Interviewer: What is the target?

Designer: It is a USP8_dimer domain-containing protein from the nematode Panagrellus redivivus, or possibly one domain of it. The site is a helical surface with both hydrophobic and charged side chains, and the binder is a nanobody.

Interviewer: The target sequence is: MPLIKVCQSLDSLYNIAMAYLTEKDIEKAFGYFLRFVDAVVEQLPKHPNYSSITPEYNDKLCRRTIHAISTAEKLKTEIFKSYCS

The starting nanobody is: QVQLQESGGGSVQAGGSLTLSCAASGYTKKVKFDGWFRQAPGKENEGVAAIFPGNGGITYADSVKGRFTISRDNAKDTVYLRMNSLKPEDTAIYYCASLMLDSDDNSISLYWGQGTQVTVSS

Structure prediction before any mutation:
């Protein structure tokens, strides 16, 4: 898969996670944020053309990854409370 | 299992400096991300700085660029956050986080420290 298509898929994955967050579907939002984090930190660096990513786009990915991690942790807590109440 | 322990927090005057440390113990896994997050009273958790070992990436929140430096000592499995030119708005509980790959089952796990308080008075 070409790198530009991988990047478009990453953008879509993050946007889907944000849409579920806005709709308050916390379980789906949580799942999509985790999929985004895995894709950015584990899968994307394995792409043969990874070094072609611009510094500007890499910064965007890193900022979104930080946000996804903090949001996923908040959502995990909310999901846990919903099962224990 | 893996535990993260923050240290170096405390109280300083505006313009002062602190260095936070985050030591990992039980560490047998490949690190994919090390980061510092903070939570001020009444505010949401925000990312402050992160290192991505796989691509050598380092990123900072705009509010701390030029003032904070994240670094890692691989021999000690310790991540540092050097904080200079501290402002009252930097007052928060600071948490370290690490995302690690378990090569045995290819699972990714996120670990958090307990937090350390940083207070900056004007």
């Amino acid at each position: 898969m070409p790198l530009i298509k991988v990047c478009q898929s990453l953008d879509s994955l993050y946007n889907i996670a944000m849409a579920y967050l806005t709709e308050k579907d916390i379980e789906k939002a949580f799942g999509y944020f985790l999929r985004f984090v895995d894709a950015v930190v584990e899968q994307l660096p394995k792409h043969p053309n990874y070094s072609s990513i611009t510094p500007e786009y890499n910064d965007k990915l890193c900022r979104r990854t930080i946000h996804a991690i903090s949001t996923a942790e908040k959502l995990k807590t909310e999901i846990f409370k919903s099962y224990c109440s | 299992q893996v535990q993260l322990q923050e240290s170096g927090g405390g109280s300083v005057q505006a313009g002062g400096s602190l260095t936070l440390s985050c030591a990992a113990s039980g560490y047998t896994k490949k690190v994919k991300f090390d980061g510092w997050f903070r939570q001020a009273p009444g505010k949401e958790n925000e990312g402050v700085a992160a290192i991505f070992p796989g691509n050598g990436g380092i990123t900072y929140a705009d509010s701390v660029k030029g003032r904070f430096t994240i670094s890692r000592d691989n021999a000690k499995d310790t991540v540092y956050l050097r904080m200079n030119s501290l402002k009252p708005e930097d007052t928060a509980i600071y948490y370290c986080a690490s995302l690690m790959l378990d090569s045995d089952d290819n699972s990714i796990s996120l670990y958090w420290g307990q937090g350390t308080q940083v207070t900056v008075s004007s």

How do they meet?

Designer: Numbering runs sequentially along each chain, without an antibody scheme. The binder's Phe33, Phe37, Ala50 and Phe52 lie against a patch that includes target Val41, Ile66 and Ile69. Binder Lys32, Glu44 and Asp62 form salt bridges with target Glu42, Lys74 and Arg63, respectively. Every structure and every effect on binding here comes from computation, with no experiment behind it.

Interviewer: What does the first step, Phe33→His in the binder's CDR1, do?

Designer: The modelled interface deteriorates sharply. Phe33 rests on target Ile69, whereas the histidine variant has no reliably predicted position on the target. A smaller, more polar ring may suit that hydrophobic spot poorly, but there are no new contacts to confirm it. The starting design remains the current lead.

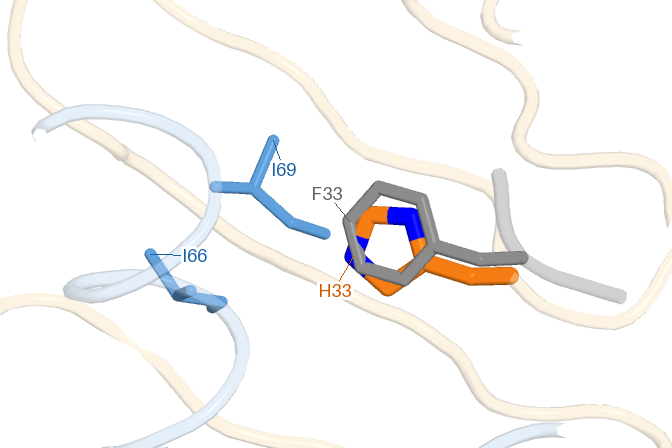
Phe33→His is shown with the old side chain in gray, the new one in orange, and target Ile66 and Ile69 in blue. In every panel, a dashed line is a polar contact in that particular model; a bond that most other predictions lack is treated as absent in the text.

Interviewer: And Leu101→Lys in CDR3?

Designer: The modelled interface improves, and this becomes the current lead. Leucine only grazes target Glu42, while lysine lies against it and forms a salt bridge. That attraction seems to outweigh the nearby positive charge of target Lys46 and two lost contacts: binder Ile108 with target Asp38, and binder Trp112 with target Ile69.

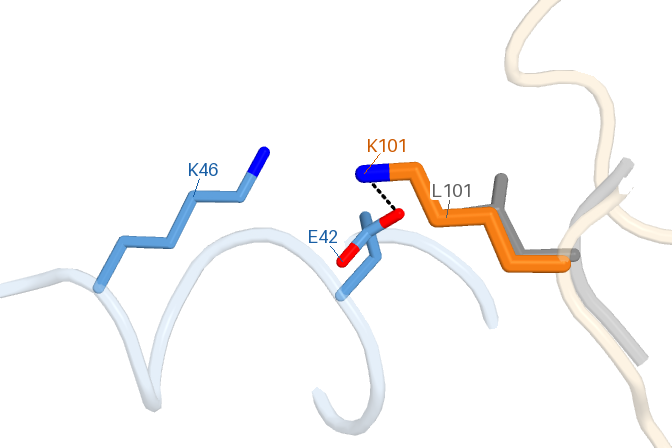
Leu101→Lys is shown with target Glu42 and Lys46.

Interviewer: What about Phe52→Leu in CDR2?

Designer: The modelled interface is essentially unchanged, so Phe52 stays. Leucine keeps the contacts with target Cys62 and Thr65 but no longer reaches Val41. A smaller hydrophobic side chain apparently does most of the ring's job.

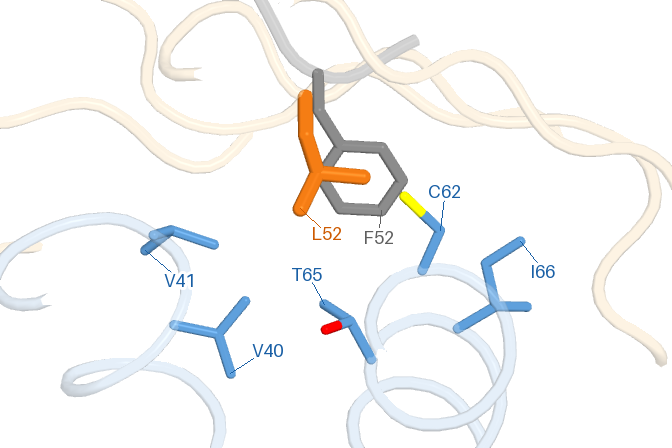
Phe52→Leu is shown with target Val41, Cys62 and Thr65.

Interviewer: How does Lys32→Leu in CDR1 fare?

Designer: The modelled interface deteriorates, and the mutation is dropped. Leucine still touches target Val41 but cannot replace lysine's salt bridge to Glu42, which is the likely cost. Binder Asn55 also loses a hydrogen bond that it makes to target Asn58 in the current lead.

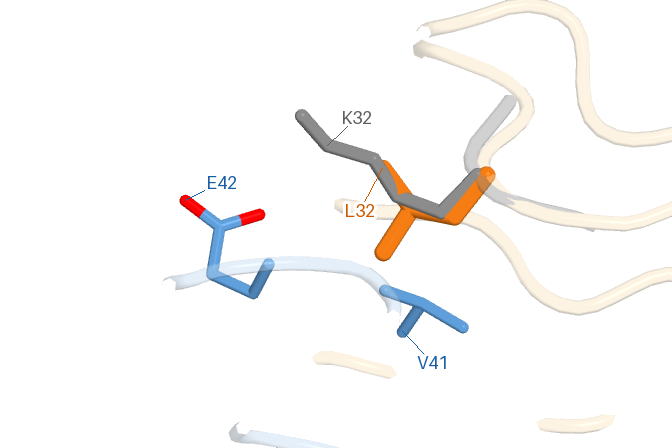
Lys32→Leu is shown beside target Val41 and Glu42.

Interviewer: What happens next door, with Phe33→Val?

Designer: Here too the modelled interface deteriorates, so phenylalanine stays. Valine touches target Val41 instead of Ile69, and binder Asn55 loses its bond to target Asn58. Being hydrophobic seems insufficient here, and reach toward Ile69 may matter as well.

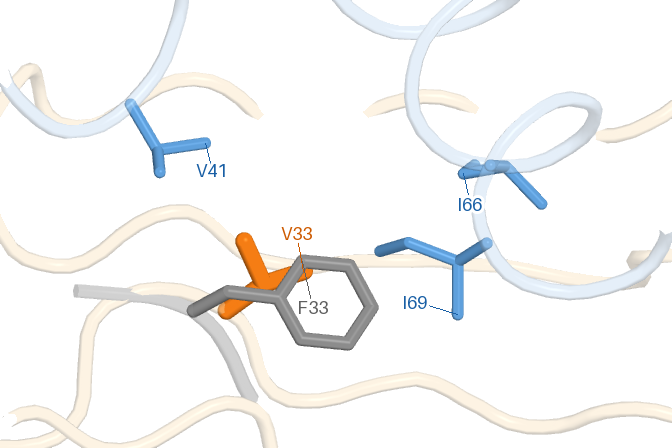
Phe33→Val is shown with target Val41, Ile66 and Ile69.

Interviewer: And Lys32→Gln?

Designer: With glutamine the modelled interface deteriorates, and the current lead stands. It touches target Val41 and Glu42, but offers Glu42 a neutral hydrogen bond in place of a salt bridge. Binder Ile108 shifts from target Glu42 to Asp38, and binder Asn55 again loses target Asn58. Together with the leucine result, this suggests that positive charge is what counts at position 32.

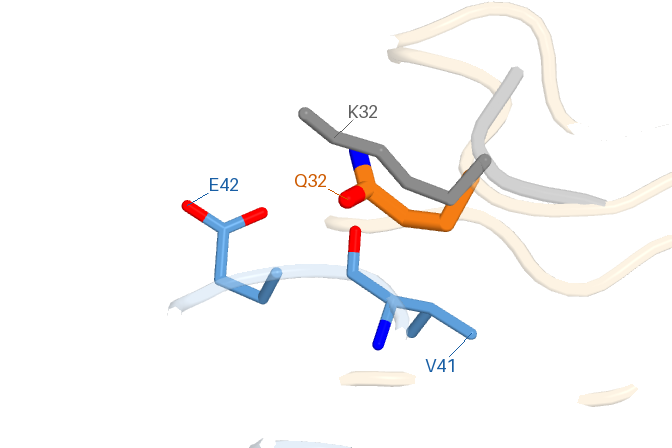
Lys32→Gln appears with target Val41 and Glu42.

Interviewer: What does Asn55→Ser in CDR2 bring?

Designer: The modelled interface deteriorates, so Asn55 is retained. Its amide hydrogen-bonds to target Tyr50 and Asn58. The shorter serine still touches Tyr50 but makes neither bond and gains nothing in exchange, which probably explains the decline.

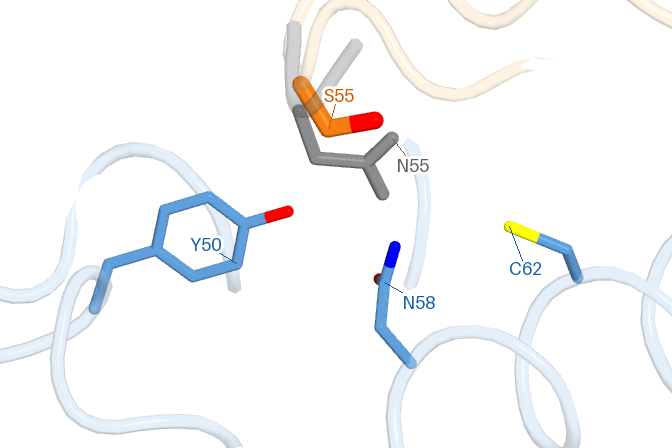
Asn55→Ser is shown with target Tyr50, Asn58 and Cys62.

Interviewer: How about the binder's Ala50→Met, also in CDR2?

Designer: This step makes the modelled interface deteriorate severely, and it is discarded. Alanine's methyl group sits against target Ile66, while methionine yields no trustworthy arrangement of the complex. The longer side chain may simply have no room, though that is an inference.

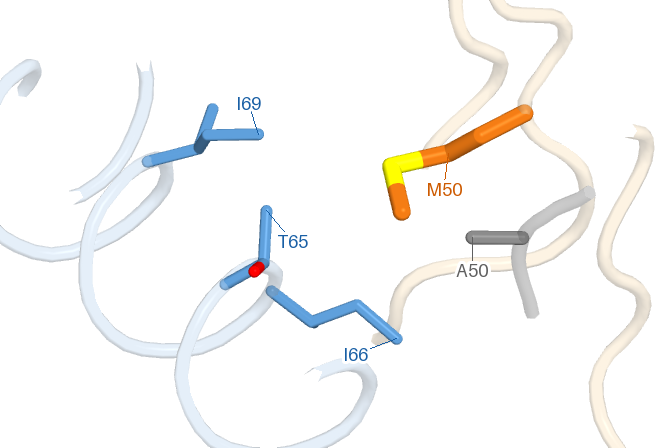
Ala50→Met is shown with target Thr65, Ile66 and Ile69.

Interviewer: And Gly54→Phe in the same loop?

Designer: The modelled interface holds about level, and glycine stays. Glycine scarcely reaches target Tyr50, whereas the ring meets Val41, Pro45 and Tyr50. However, binder Phe52 loses target Val41, so one ring may partly be taking over from another. Added contact need not bring a net gain.

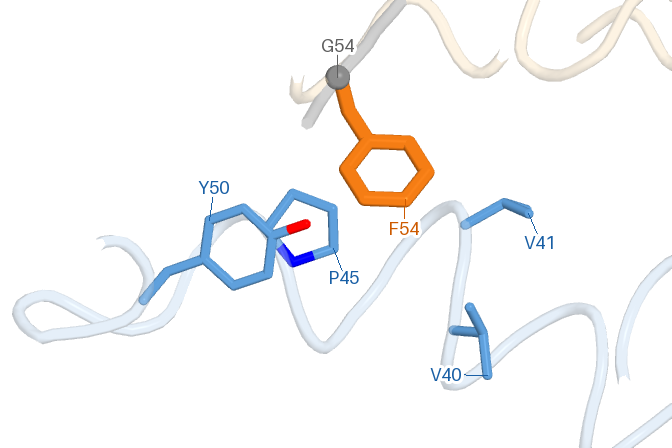
Gly54→Phe appears with target Val41, Pro45 and Tyr50.

Interviewer: What comes of combining Lys32→Arg in CDR1 with Gly57→Lys in CDR2?

Designer: The modelled interface improves, and both mutations enter the current lead. Arg32 keeps the contact with target Val41 and the salt bridge to Glu42, and now also lies against that glutamate. Gly57 only skims target Asn58 and Cys62, while Lys57 rests on Cys62 and Asp59 and forms a salt bridge with the latter.

Elsewhere, binder Phe52 gains target Ile66 and binder Trp112 regains target Ile69. Binder Asn45 loses a backbone hydrogen bond to target Ser70, and binder Thr59 leaves target Cys62. Both new side chains complement acidic partners, but neither can be credited alone.

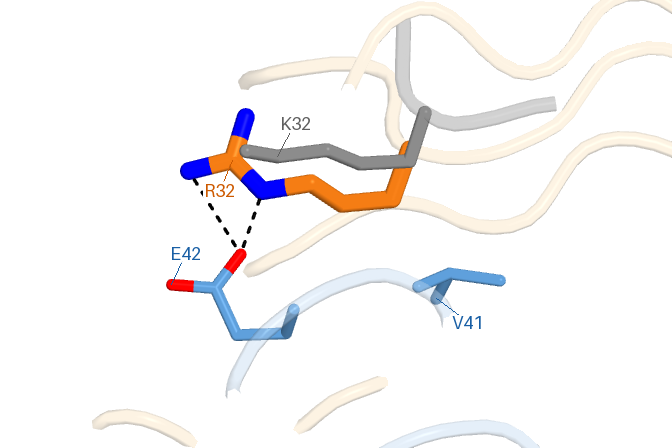
Lys32→Arg is shown with target Val41 and Glu42.

Interviewer: What follows from Lys57→Pro?

Designer: The modelled interface deteriorates greatly, so Lys57 stays. Proline keeps the contact with target Cys62 but gives up Asp59 and its salt bridge. Binder Pro53 gains target Val41, but binder Arg32 loses it, binder Phe52 loses target Ile66, and binder Asn55 loses its hydrogen bond to target Tyr50. Such scattered changes suggest that proline's constrained backbone disturbs the loop, beyond removing a charge.

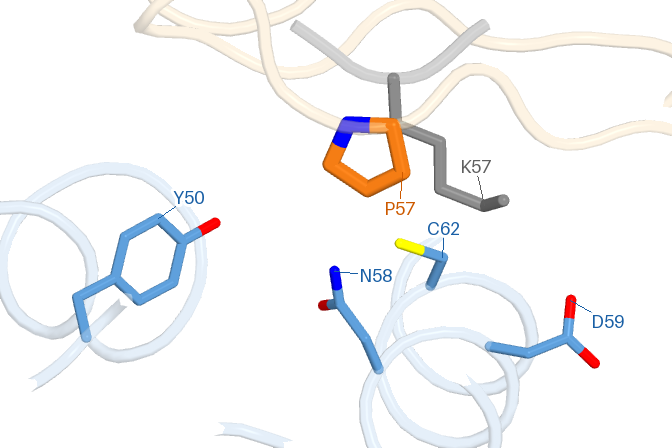
Lys57→Pro is shown with target Tyr50, Asn58, Asp59 and Cys62.

Interviewer: And Gly54→Thr?

Designer: There is little change in the modelled interface, and the mutation is not kept. Glycine is at the edge of contact with target Pro45 and Tyr50, and threonine settles against Pro45. As with phenylalanine, filling this space brings no evident benefit.

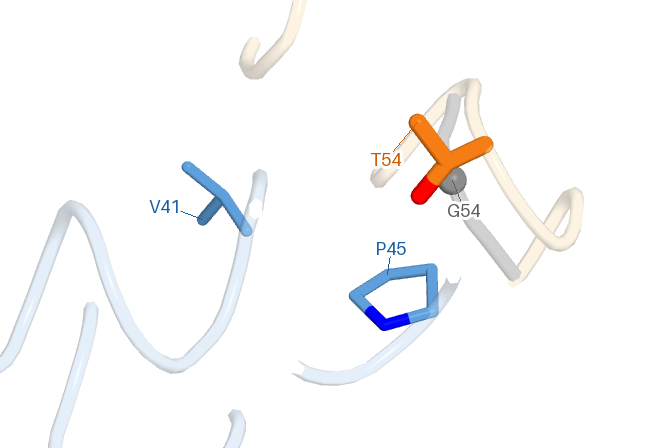
Gly54→Thr appears beside target Val41 and Pro45.

Interviewer: How does Phe33→Met turn out?

Designer: The modelled interface deteriorates, leaving Phe33 in place. In the current lead the ring touches both target Ile66 and Ile69, but methionine holds only Ile69. Binder Ala50, Phe52 and Thr59 also lose target Ile66, although Thr59 picks up target Cys62. The ring may help seat its neighbours around that isoleucine.

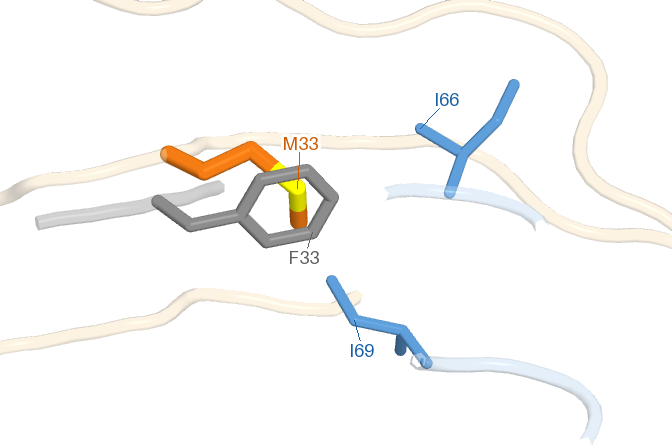
Phe33→Met is shown with target Ile66 and Ile69.

Interviewer: What about Leu110→Tyr in CDR3?

Designer: The modelled interface improves by a large margin, making this the current lead. Leucine touches only target Ile69, while tyrosine also reaches Leu34 and Val37. Binder Leu99 gains target Ile69, and binder Trp112 gains target Ser70. The larger aromatic side chain probably helps by covering more hydrophobic surface, since no hydrogen bond from its hydroxyl appears.

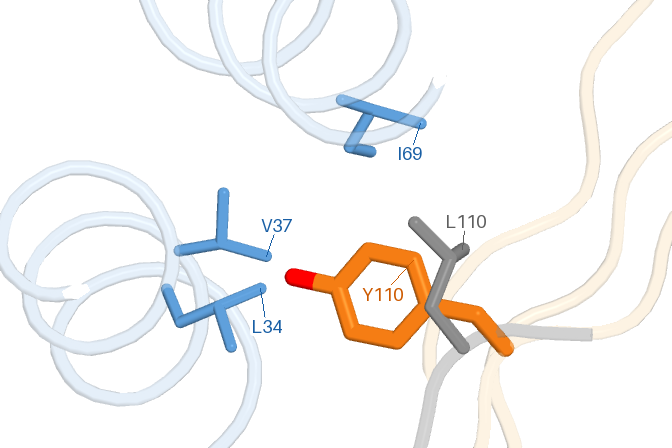
Leu110→Tyr is shown with target Leu34, Val37 and Ile69.

Interviewer: And Ile108→Leu, nearby in CDR3?

Designer: The modelled interface stays much the same, so isoleucine remains. It only brushes target Asp38 and Glu42, while leucine makes fuller contact with Asp38. A hydrocarbon side chain presumably gains little from an acidic neighbour.

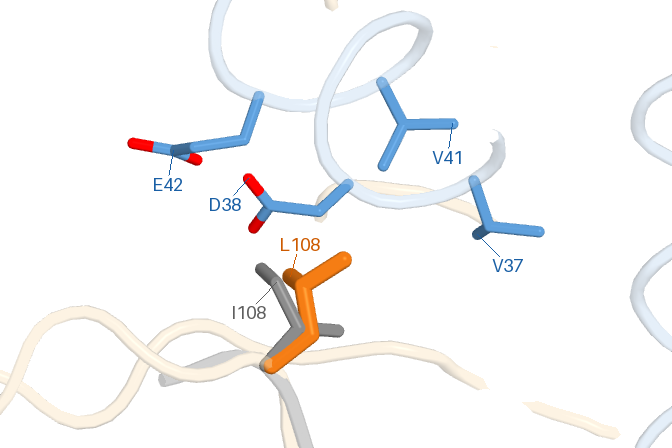
Ile108→Leu appears with target Val37, Asp38, Val41 and Glu42.

Interviewer: What happens when Phe33→Leu and Asn55→Leu come together?

Designer: The pair leaves the modelled interface about where it is, and neither is adopted. Leu33 keeps target Ile69 but loses Ile66. Leu55 trades asparagine's hydrogen bonds for contact with target Leu44 and Pro45, while still touching Tyr50. Binder Thr59 and Ile108 gain target Cys62 and Asp38, respectively, while binder Ala50 and Trp112 lose target Ile66 and Ser70. A gain at one position could mask a loss at the other, but this step cannot separate them.

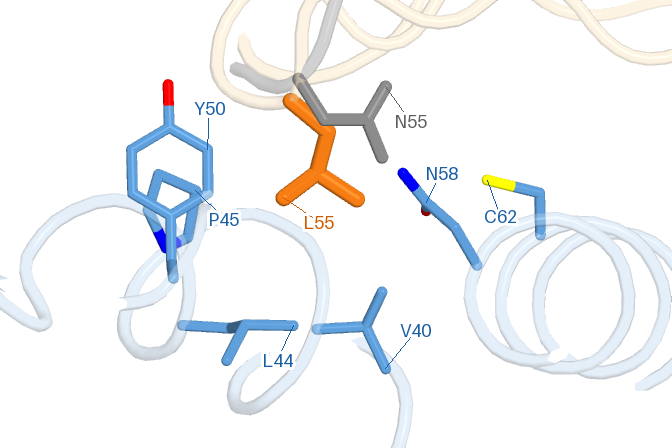
Asn55→Leu is shown with target Leu44, Pro45, Tyr50 and Asn58.

Interviewer: And Asn55→Leu paired with Leu99→Val in CDR3?

Designer: Again the modelled interface is about the same, and the current lead stands. Leu55 touches target Leu44, Pro45 and Tyr50, with a backbone hydrogen bond to Tyr50 but no bond to Asn58. Val99 contacts target Ile69, as leucine does. Binder Ile108 gains target Asp38, but binder Asp62 loses its salt bridge to target Arg63, and binder Tyr110 loses target Ile69. Leucine at 55 seems tolerable in both pairings, though its effect alone is unknown.

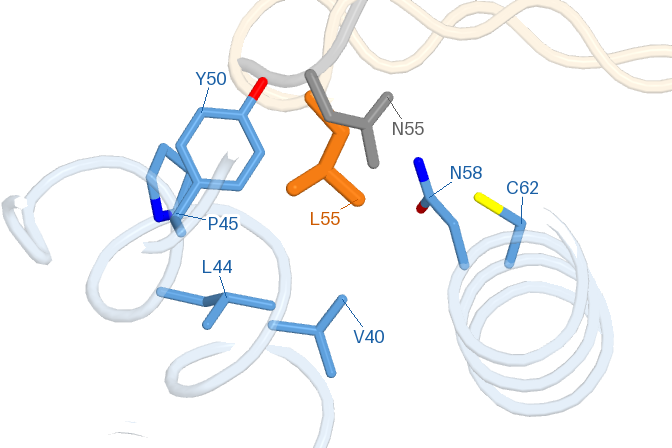
Asn55→Leu appears among target Leu44, Pro45, Tyr50 and Asn58.

Interviewer: Which design comes out best overall?

Designer: The one carrying Lys32→Arg, Gly57→Lys, Leu101→Lys and Leu110→Tyr. Its modelled interface improves greatly over the start and is predicted with confidence, although whether it really binds is unknown.

Its sequence is: QVQLQESGGGSVQAGGSLTLSCAASGYTKKVRFDGWFRQAPGKENEGVAAIFPGNGKITYADSVKGRFTISRDNAKDTVYLRMNSLKPEDTAIYYCASLMKDSDDNSISYYWGQGTQVTVSS

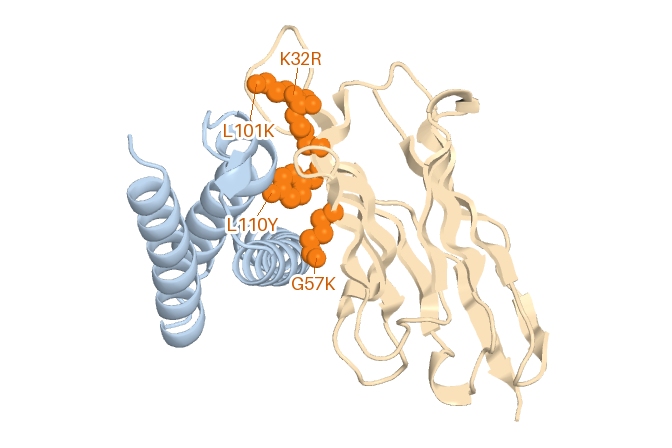
The whole final complex shows the target in pale blue and the binder in pale orange, with side chains that differ from the start as orange spheres.

Interviewer: So what does this target want from a binder?

Designer: The predictions favor broad hydrophobic coverage of target Ile66 and Ile69, extending to Leu34 and Val37. On the binder, that means tyrosine at 110, phenylalanine at 33 and a small alanine at 50, supported by Phe52, Leu99 and the framework's Phe37 and Trp112.

Around that core, they favor complementary charges. Binder Arg32 and Lys101 pair with target Glu42, and binder Lys57 with target Asp59, though the mutations at 32 and 57 share their credit. The framework's Glu44 and Asp62 meet target Lys74 and Arg63. Binder position 55 suits a hydrogen-bonding asparagine, with leucine a possible alternative, while extra contact from 54 or 108 brings little predicted benefit.

The predictions argue against removing the positive charge at 32, putting histidine, valine or methionine at 33, or shortening 55 to serine. They count most heavily against histidine at 33, bulky methionine at 50 and proline at 57.